The target is a DUF6876 domain-containing protein from Aquimarina, and the sequence used here may represent one domain of it.

Target sequence: MKSKQFILNQLASCKNSSNIYYHYLTEAYYTNGIIQLAELCECDWFINEALVICELFKDLVPFITIDFKKTDNNSKVIYSDGAAKELYRKEYNITNFPLDKQRLFFCNNTLQLPNEL

The site is a largely helical surface bordered by a loop and strands, and the starting design, a 67-residue minibinder, meets it with two helices.

Starting binder sequence: DEYLIAKIKELIRRVIEAIPKTKQEIIDGISGKINVSEKQLMKDIQMYPILPGMREMLEEILSKLEQ

Computed backbone of the complex, before any changes:
């Protein structure tokens, strides 16, 4: 329903988030920008999976980059450490995600948008 | 790596336990049996249907590590 440009503009306004939220299953936190992403893109599946995968690696690396990328036929999410070493990836047959790409960061036990760091 | 295997097994256990617990917390929150914020209740409602797929994903990762 919402246009790609509207979504991108809304996400760009999420800076210096003071509010963090608790994710019970992984005992981690996420920011208001992550809530906005989940609502605007209807992507609770992405957020919850990202938190779970980050839980696997959070004691091994201090920083995780999560990169979603959509192509014509499929989507993928790549998890990397702060030195661009791939930790995990997963492919999806998702055609309704409204953005072509989206990056998240996980550090200090918190999932957030890059512009909130 | 034995650390990752142990961690995944712990997460799988948490997910399995969370399915009936989250369902019951949603029921109790809607009925007014417990005090929960509307924001927290909505997050539980959005999470509940995702838990089975998350379990499957973790089980696949575990299977690959144990090969």
């Amino acid at each position: 329903m919402k246009s790609k440009q509207f979504i991108l503009n809304q996400l760009a306004s999420c800076k210096n988030s003071s509010n963090i939220y608790y994710h019970y299953l992984t005992e981690a936190y996420y920011t208001n920008g992550i809530i906005q992403l989940a609502e605007l893109c209807e992507c609770d599946w992405f957020i919850n999976e990202a938190l779970v995968i980050c839980e696997l690696f959070k004691d091994l690396v201090p920083f995780i980059t999560i990169d979603f990328k959509k192509t014509d036929n499929n989507s993928k999410v790549i998890y990397s450490d702060g030195a661009a070493k791939e930790l995990y990836r997963k492919e999806y047959n998702i055609t309704n995600f409204p953005l072509d790409k989206q990056r998240l960061f996980f550090c200090n036990n918190t999932l957030q948008l890059p512009n909130e760091l | 790596d034995e650390y990752l295997i142990a961690k995944i097994k712990e997460l799988i256990r948490r997910v399995i336990e969370a399915i009936p617990k989250t369902k019951q917390e949603i029921i109790d929150g809607i009925s007014g049996k417990i005090n929960v914020s509307e924001k927290q209740l909505m997050k539980d409602i959005q999470m509940y249907p995702i838990l089975p797929g998350m379990r499957e994903m973790l089980e696949e990762i575990l299977s690959k590590l144990e090969q």

The helical part of the site runs from target Asp44 to Leu60 and mixes nonpolar residues, such as Val52, Ile53 and Leu56, with acidic ones, such as Glu49 and Glu55. Target Leu25 and Thr26 lie in the loop, and Glu27, Tyr88 and Lys90 in strands. All structures and binding effects reported here are predictions, and none is a measurement. Each design makes one mutation in the running best, which at first is the starting binder.

## Design 1: K21R

Binder Lys21, in the first helix, hydrogen-bonds to target Tyr24. K21R is predicted to have a neutral influence on binding and is not kept. The arginine only grazes Tyr24, and two contacts elsewhere lapse, those of binder Lys39 with target Tyr21 and binder Ile50 with target Asn48. The original hydrogen bond appears to contribute little.

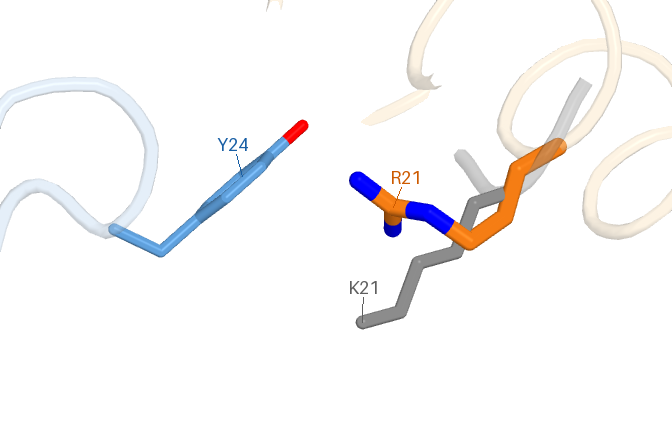
K21R is shown beside target Tyr24, with the old side chain in gray, the new one in orange and target residues in blue. Each close-up shows one of several predicted models, with close polar atoms joined by dashes; some don't hold up in repeat predictions, and the text doesn't count them.

## Design 2: R14N

Binder Arg14, in the first helix, hydrogen-bonds to the backbone of target Leu25. Carrying R14N, the design is predicted to bind more weakly than the running best and is set aside. Asparagine makes no lasting contact, probably because it is too short to reach the loop. Contacts also shift along the helix: binder Ile12 and Ile19 gain nonpolar partners, while binder Tyr3 loses target Asp59 and Leu60.

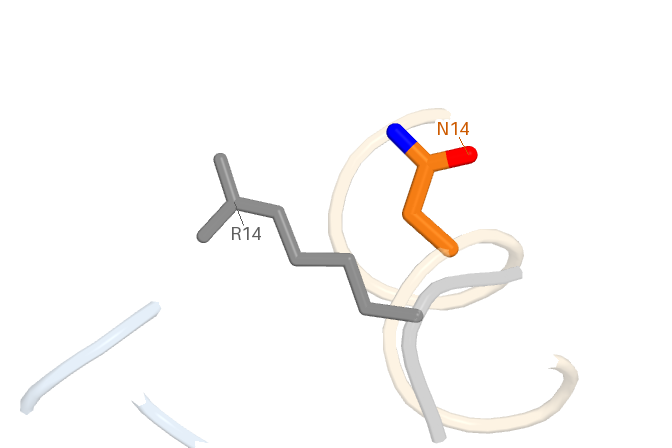
R14N is shown with the old binder laid onto the new pose and no target residue near enough to draw.

## Design 3: M54L

Binder Met54, in the second helix, rests against target Leu25, Asn48 and Val52. The predicted binding call for M54L is a gain, and this design becomes the running best. Leucine keeps Asn48 and Val52 and exchanges Leu25 for Glu49. A compact, branched side chain may fit against the target helix better than flexible methionine, with less freedom to lose on binding.

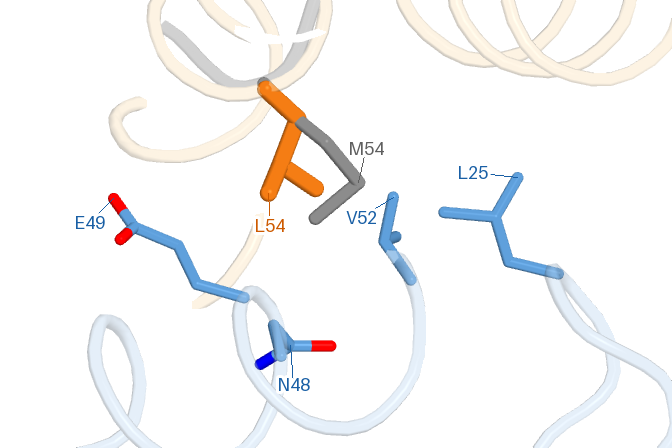
M54L is shown with target Leu25, Asn48, Glu49 and Val52.

## Design 4: Q46Y

Binder Gln46, in the second helix, makes only glancing contact with target Asp44. Q46Y is predicted to disfavor binding and is dropped. Tyrosine touches Asp44 just as lightly, so the ring finds no new partner. The contacts do not explain the loss.

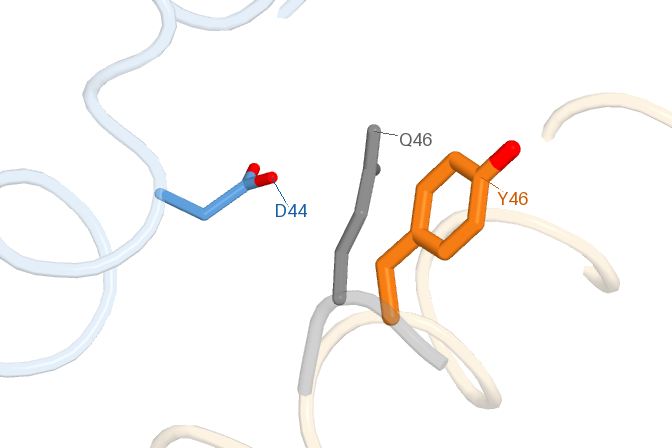
Q46Y is shown with target Asp44.

## Design 5: I61K

Binder Ile61, late in the second helix, lies against target Tyr88. Carrying I61K, the design is expected to be a much weaker binder than the running best, which stands. Lysine touches both Tyr88 and target Leu56, but binder Ile50 loses target Trp45 and binder Met57 loses target Ile53. A new hydrogen bond from binder Thr22 to target Tyr24 does not compensate. The likely cost is placing a charge among nonpolar groups, where it sheds water without finding an opposite charge.

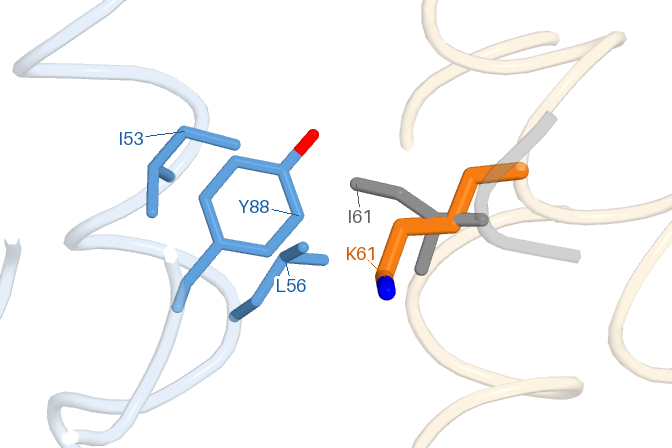
I61K is shown with target Ile53, Leu56 and Tyr88.

## Design 6: K7F

Binder Lys7, in the first helix, forms a salt bridge with target Glu55 and leans on Leu56. The computed binding call for K7F is no change, so lysine stays. Phenylalanine gives up both partners and meets target Leu60 instead. Either the new nonpolar contact offsets the loss, or the salt bridge is worth little.

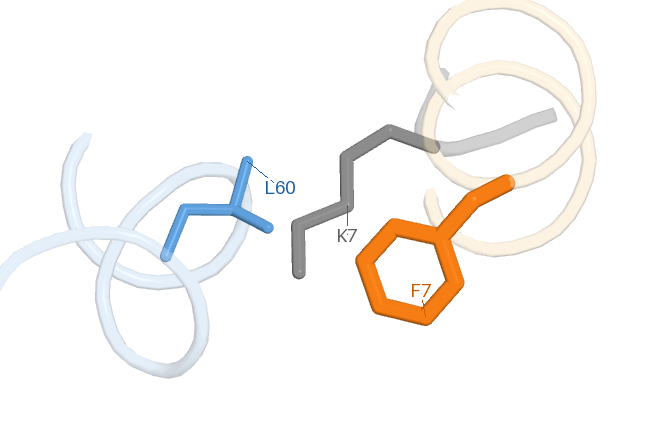
K7F is shown with target Leu60, the old binder laid onto the new pose.

## Design 7: I61M

This mutation returns to binder Ile61 and its contact with target Tyr88. I61M has a neutral predicted influence on binding and is not adopted. Methionine spans target Ile53, Leu56 and Tyr88, though the wider reach brings no advantage. Because it is long and flexible like lysine but uncharged, its tolerance suggests that charge is the problem with I61K.

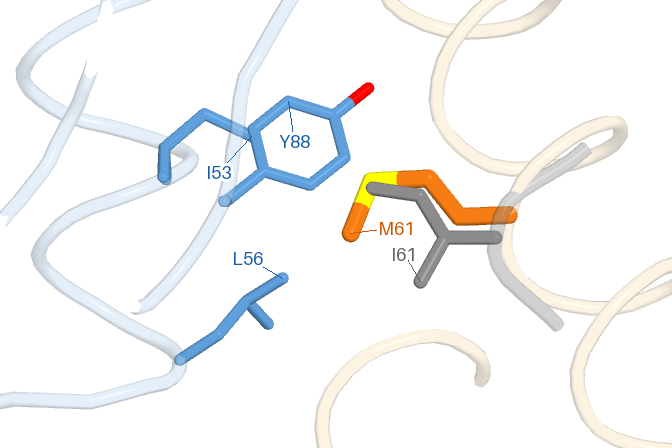
I61M is shown with target Ile53, Leu56 and Tyr88.

## Design 8: L11W

Binder Leu11, in the first helix, sits against target Glu55 and Leu56. With L11W, the design is predicted to bind far more weakly than the running best and is rejected. Tryptophan retains both partners and adds target Thr26, and binder Ile61 gains target Leu56, but binder Leu54 loses target Val52. The large ring may wedge the surfaces apart and disturb the fit of the second helix.

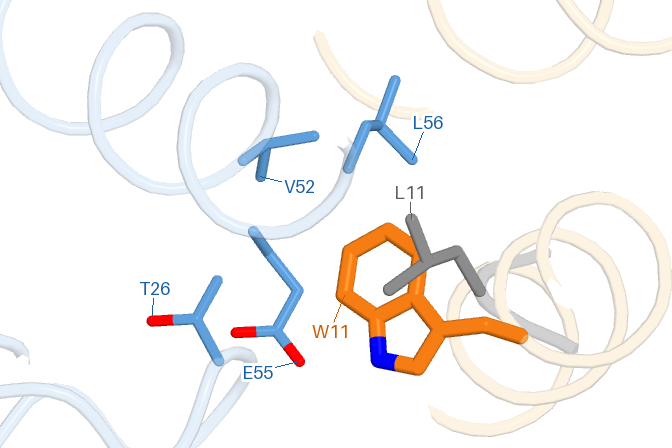
L11W is shown with target Thr26, Val52, Glu55 and Leu56, the old binder laid onto the new pose.

## Design 9: M57Y

Binder Met57, in the second helix, covers target Glu49, Val52 and Ile53. The predicted call for M57Y is a large loss, and methionine is retained. Tyrosine reaches target Lys90 and Tyr88, hydrogen-bonding to the latter, but leaves Val52. Binder Leu11 also loses target Leu56, and binder Ile50 loses target Trp45. The rigid ring seems to gain its contacts at the edge of the site at the expense of nonpolar packing in the middle.

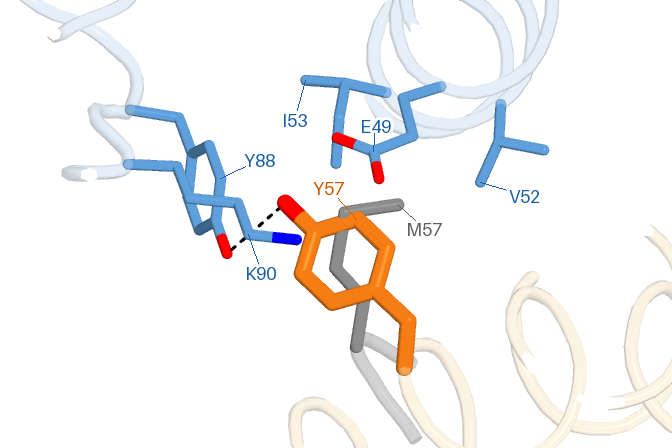
M57Y is shown with target Glu49, Val52, Ile53, Tyr88 and Lys90.

## Design 10: K7V

Binder Lys7, which pairs with target Glu55 and touches Leu56, is now shortened to valine. K7V is predicted to leave binding essentially unaffected and is not kept. Valine has no consistent partner on the target. Since nothing replaces the lost contacts here, this design and K7F together suggest that the salt bridge is dispensable.

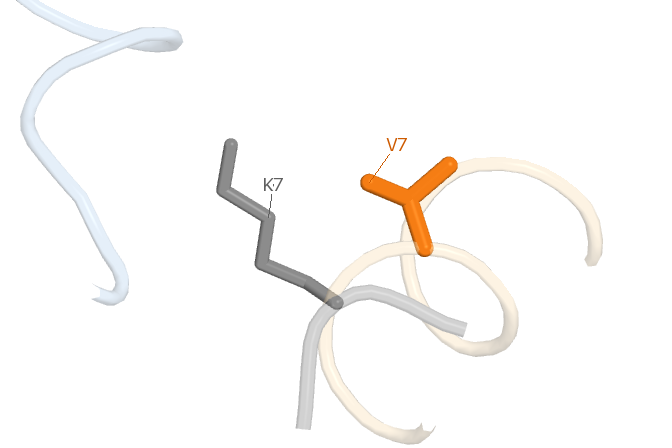
K7V is shown with the old binder laid onto the new pose and no target residue within drawing range.

## Design 11: Y3L

Binder Tyr3, near the start of the first helix, hydrogen-bonds to target Asp59 and lies against both Asp59 and Leu60. Carrying Y3L, the design is expected to bind no differently from the running best, which is unchanged. Leucine holds none of these contacts. They are probably too peripheral to matter much, as water competes readily for an exposed hydrogen bond.

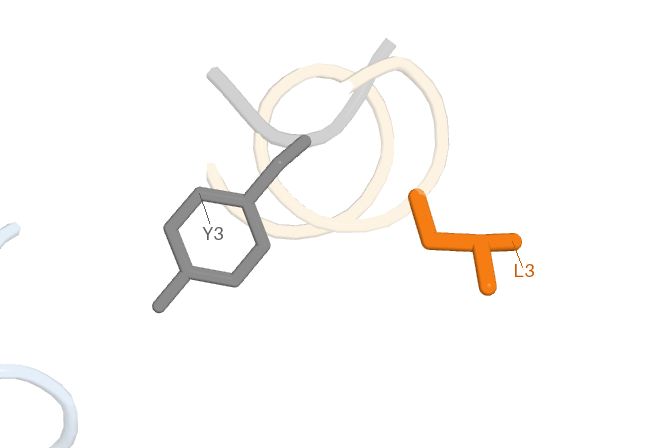
Y3L is shown with the old binder laid onto the new pose and no target residue close enough to include.

## Design 12: I8S

Binder Ile8, in the first helix, contacts target Leu56. The computed binding call for I8S is a gain, and the mutation joins M54L in the running best. Serine only brushes Leu56, while binder Ile61, on the other helix, now reaches that residue. Removing bulk may let the two helices settle more closely around Leu56. The Ile61 contact is unlikely to be the whole explanation, since it also appears with L11W.

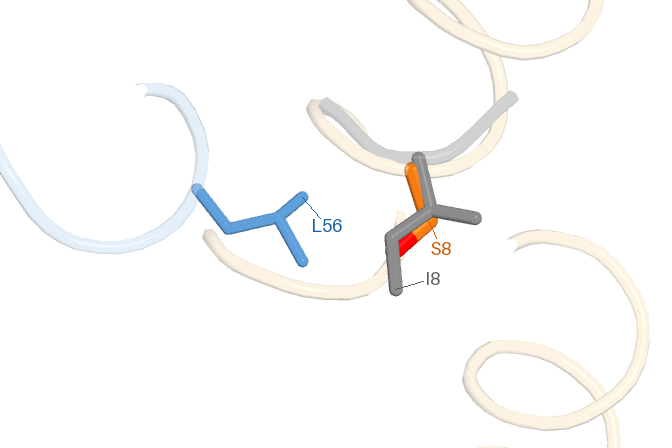
I8S is shown with target Leu56.

## Design 13: L4Y

Binder Leu4, in the first helix, nestles among target Leu56, Phe57 and Leu60. L4Y is predicted to strongly disfavor binding and is discarded. Tyrosine keeps only Leu60, while binder Tyr3 loses target Asp59 and Leu60 and binder Lys7 loses its packing against target Glu55. New contacts appear farther along the binder, at Ile12, Ile19 and Lys39. The longer, polar-tipped ring probably fails to fit this nonpolar patch and displaces the end of the helix.

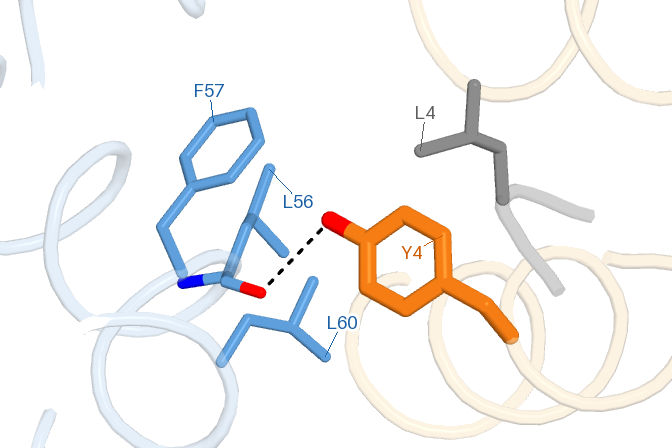
L4Y is shown with target Leu56, Phe57 and Leu60, the old binder laid onto the new pose.

## Design 14: R14Y

In the running best, binder Arg14 hydrogen-bonds to the backbone of target Leu25 and also forms a salt bridge with target Glu27. Carrying R14Y, the design is predicted to be a much weaker binder and is not taken forward. The complex cannot be modelled reliably, so the contacts of the tyrosine are unknown. With asparagine also disfavored, the position appears to need arginine's long, flexible reach and its hydrogen-bond donors.

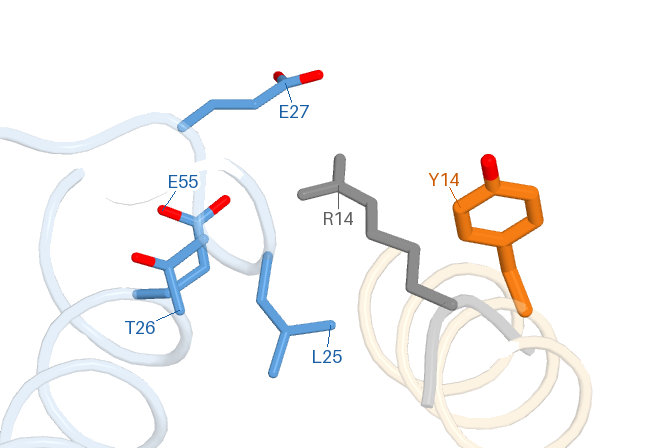
R14Y is laid onto the earlier design's pose, with target Leu25, Thr26, Glu27 and Glu55.

## Design 15: L54I

Binder Leu54 contacts target Asn48, Glu49 and Val52. The predicted call for L54I is no change, and leucine remains. Isoleucine keeps Asn48 and Val52 but not Glu49, and the salt bridge between binder Arg14 and target Glu27 lapses. Neither contact therefore seems essential, and the earlier gain over methionine more likely reflects a compact, branched shape against Val52.

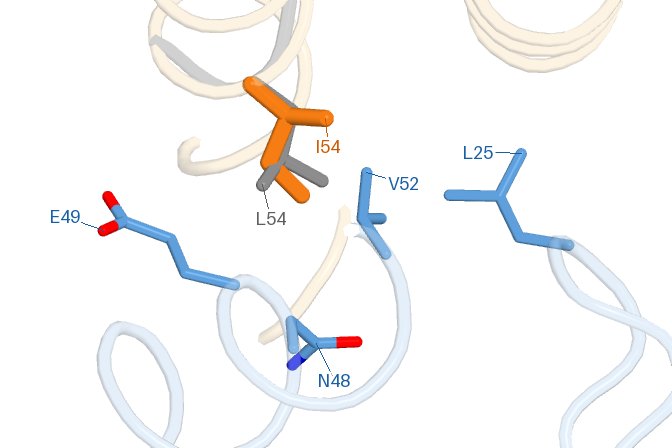
L54I is shown with target Leu25, Asn48, Glu49 and Val52.

## Design 16: S8Y

Binder Ser8 is only lightly in touch with target Leu56. S8Y is predicted to disfavor binding sharply, so serine stays. No trustworthy bound arrangement emerges from which to read new contacts. The order of preference, serine over isoleucine and far over tyrosine, nevertheless suggests that there is little room at this position.

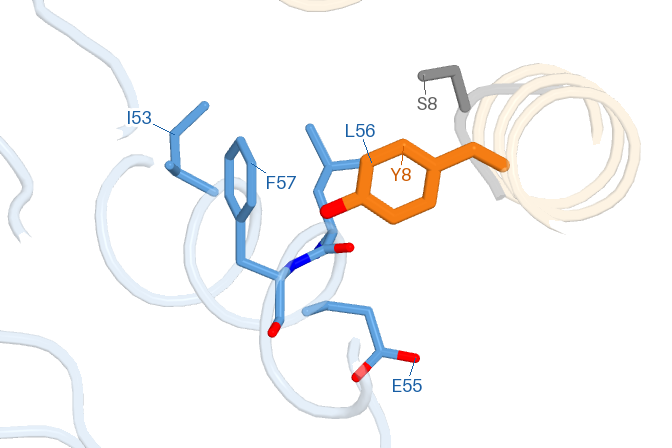
S8Y is laid onto the earlier design's pose, with target Ile53, Glu55, Leu56 and Phe57.

## Design 17: P52L

Binder Pro52 lies in the second helix and has no persistent contact with the target. Carrying P52L, the design is predicted to be a stronger binder and becomes the running best. Leucine does not engage the target either, so contacts do not account for the gain. Proline lacks the backbone NH used in helical hydrogen bonding, and replacing it may steady the helix that presents binder Ile50, Leu54 and Met57.

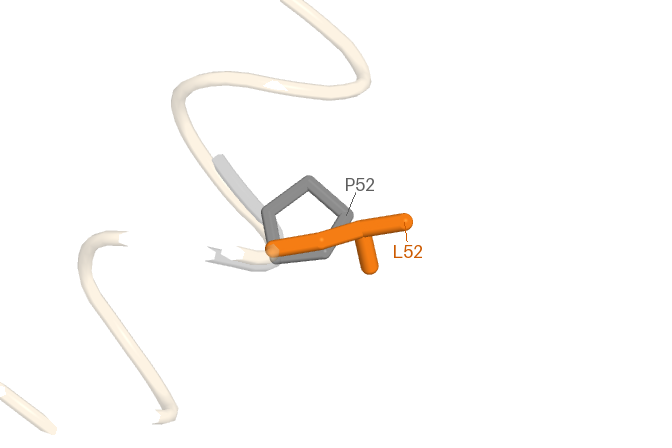
P52L is shown with no target residue near enough to draw.

## Design 18: E66Q

Binder Glu66, at the end of the second helix, does not engage the target. The computed binding call for E66Q is no change, and it is not retained. Glutamine likewise finds no partner. Removing a negative charge might be expected to help against an acidic site, but this one is probably too remote.

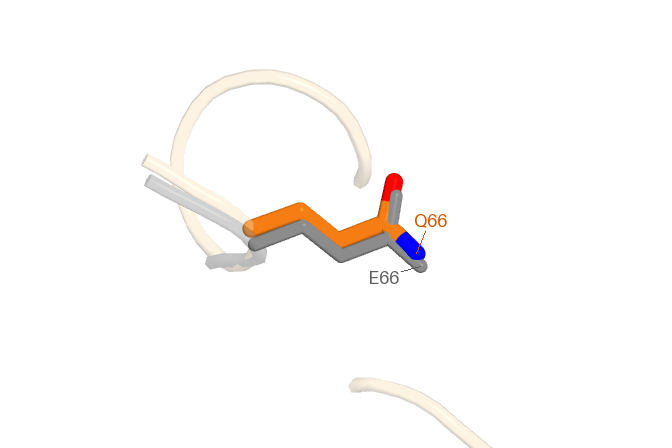
E66Q is shown with no target residue within drawing range.

## Design 19: D44N

Binder Asp44, in the second helix, makes no regular contact with the target. D44N has a neutral predicted influence on binding, and the running best stands. Asparagine also stays clear of the target, which is consistent with a single charge outside the interface mattering little.

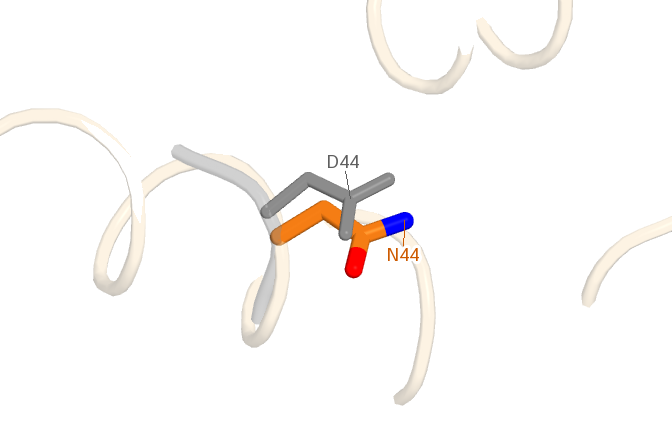
D44N is shown with no target residue close enough to include.

## The final design

The best design overall carries I8S+P52L+M54L. It is predicted to bind far better than the starting binder, and its interface is modelled with confidence.

Final binder sequence: DEYLIAKSKELIRRVIEAIPKTKQEIIDGISGKINVSEKQLMKDIQMYPILLGLREMLEEILSKLEQ

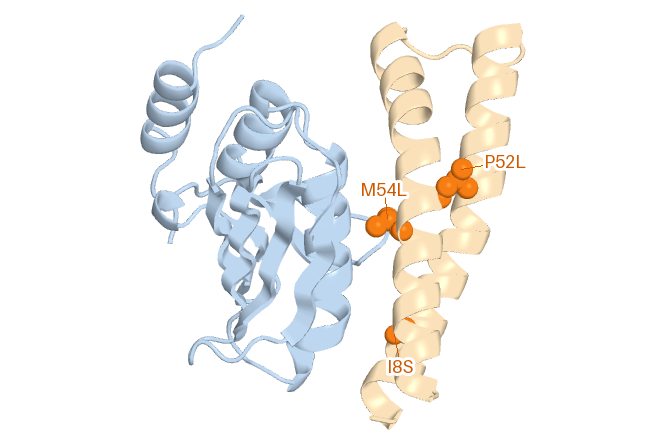
The whole final complex is shown with the target in pale blue, the binder in pale orange and the side chains that differ from the start as orange spheres.

## What the target wants from a binder

The predictions favor close nonpolar packing along the target helix that carries Val52, Ile53 and Leu56. On the binder's first helix, this means leucine at position 4 against target Leu56, Phe57 and Leu60, leucine at 11 against target Glu55 and Leu56, and a small residue such as serine at 8. Arginine is the preferred residue of those tried at 14, where it reaches the backbone of target Leu25.

On the second helix, the predictions favor leucine or isoleucine at 54 and methionine at 57, both against target Val52. They also favor an uncharged, nonpolar side chain at 61 beside target Tyr88, and leucine over proline at 52. Binder Val15, Met47, Ile50 and Leu58 complete the modelled packing but are not tested by mutation.

Binder positions 3, 7, 21, 44 and 66 tolerate the mutations tried, even where a hydrogen bond or salt bridge is lost. The changes to avoid, by these predictions, are large aromatic rings at 4, 8, 11, 14, 46 and 57, a short side chain at 14, and lysine at 61. On this target, side chains that fit the available space appear to matter more than side chains that reach additional residues.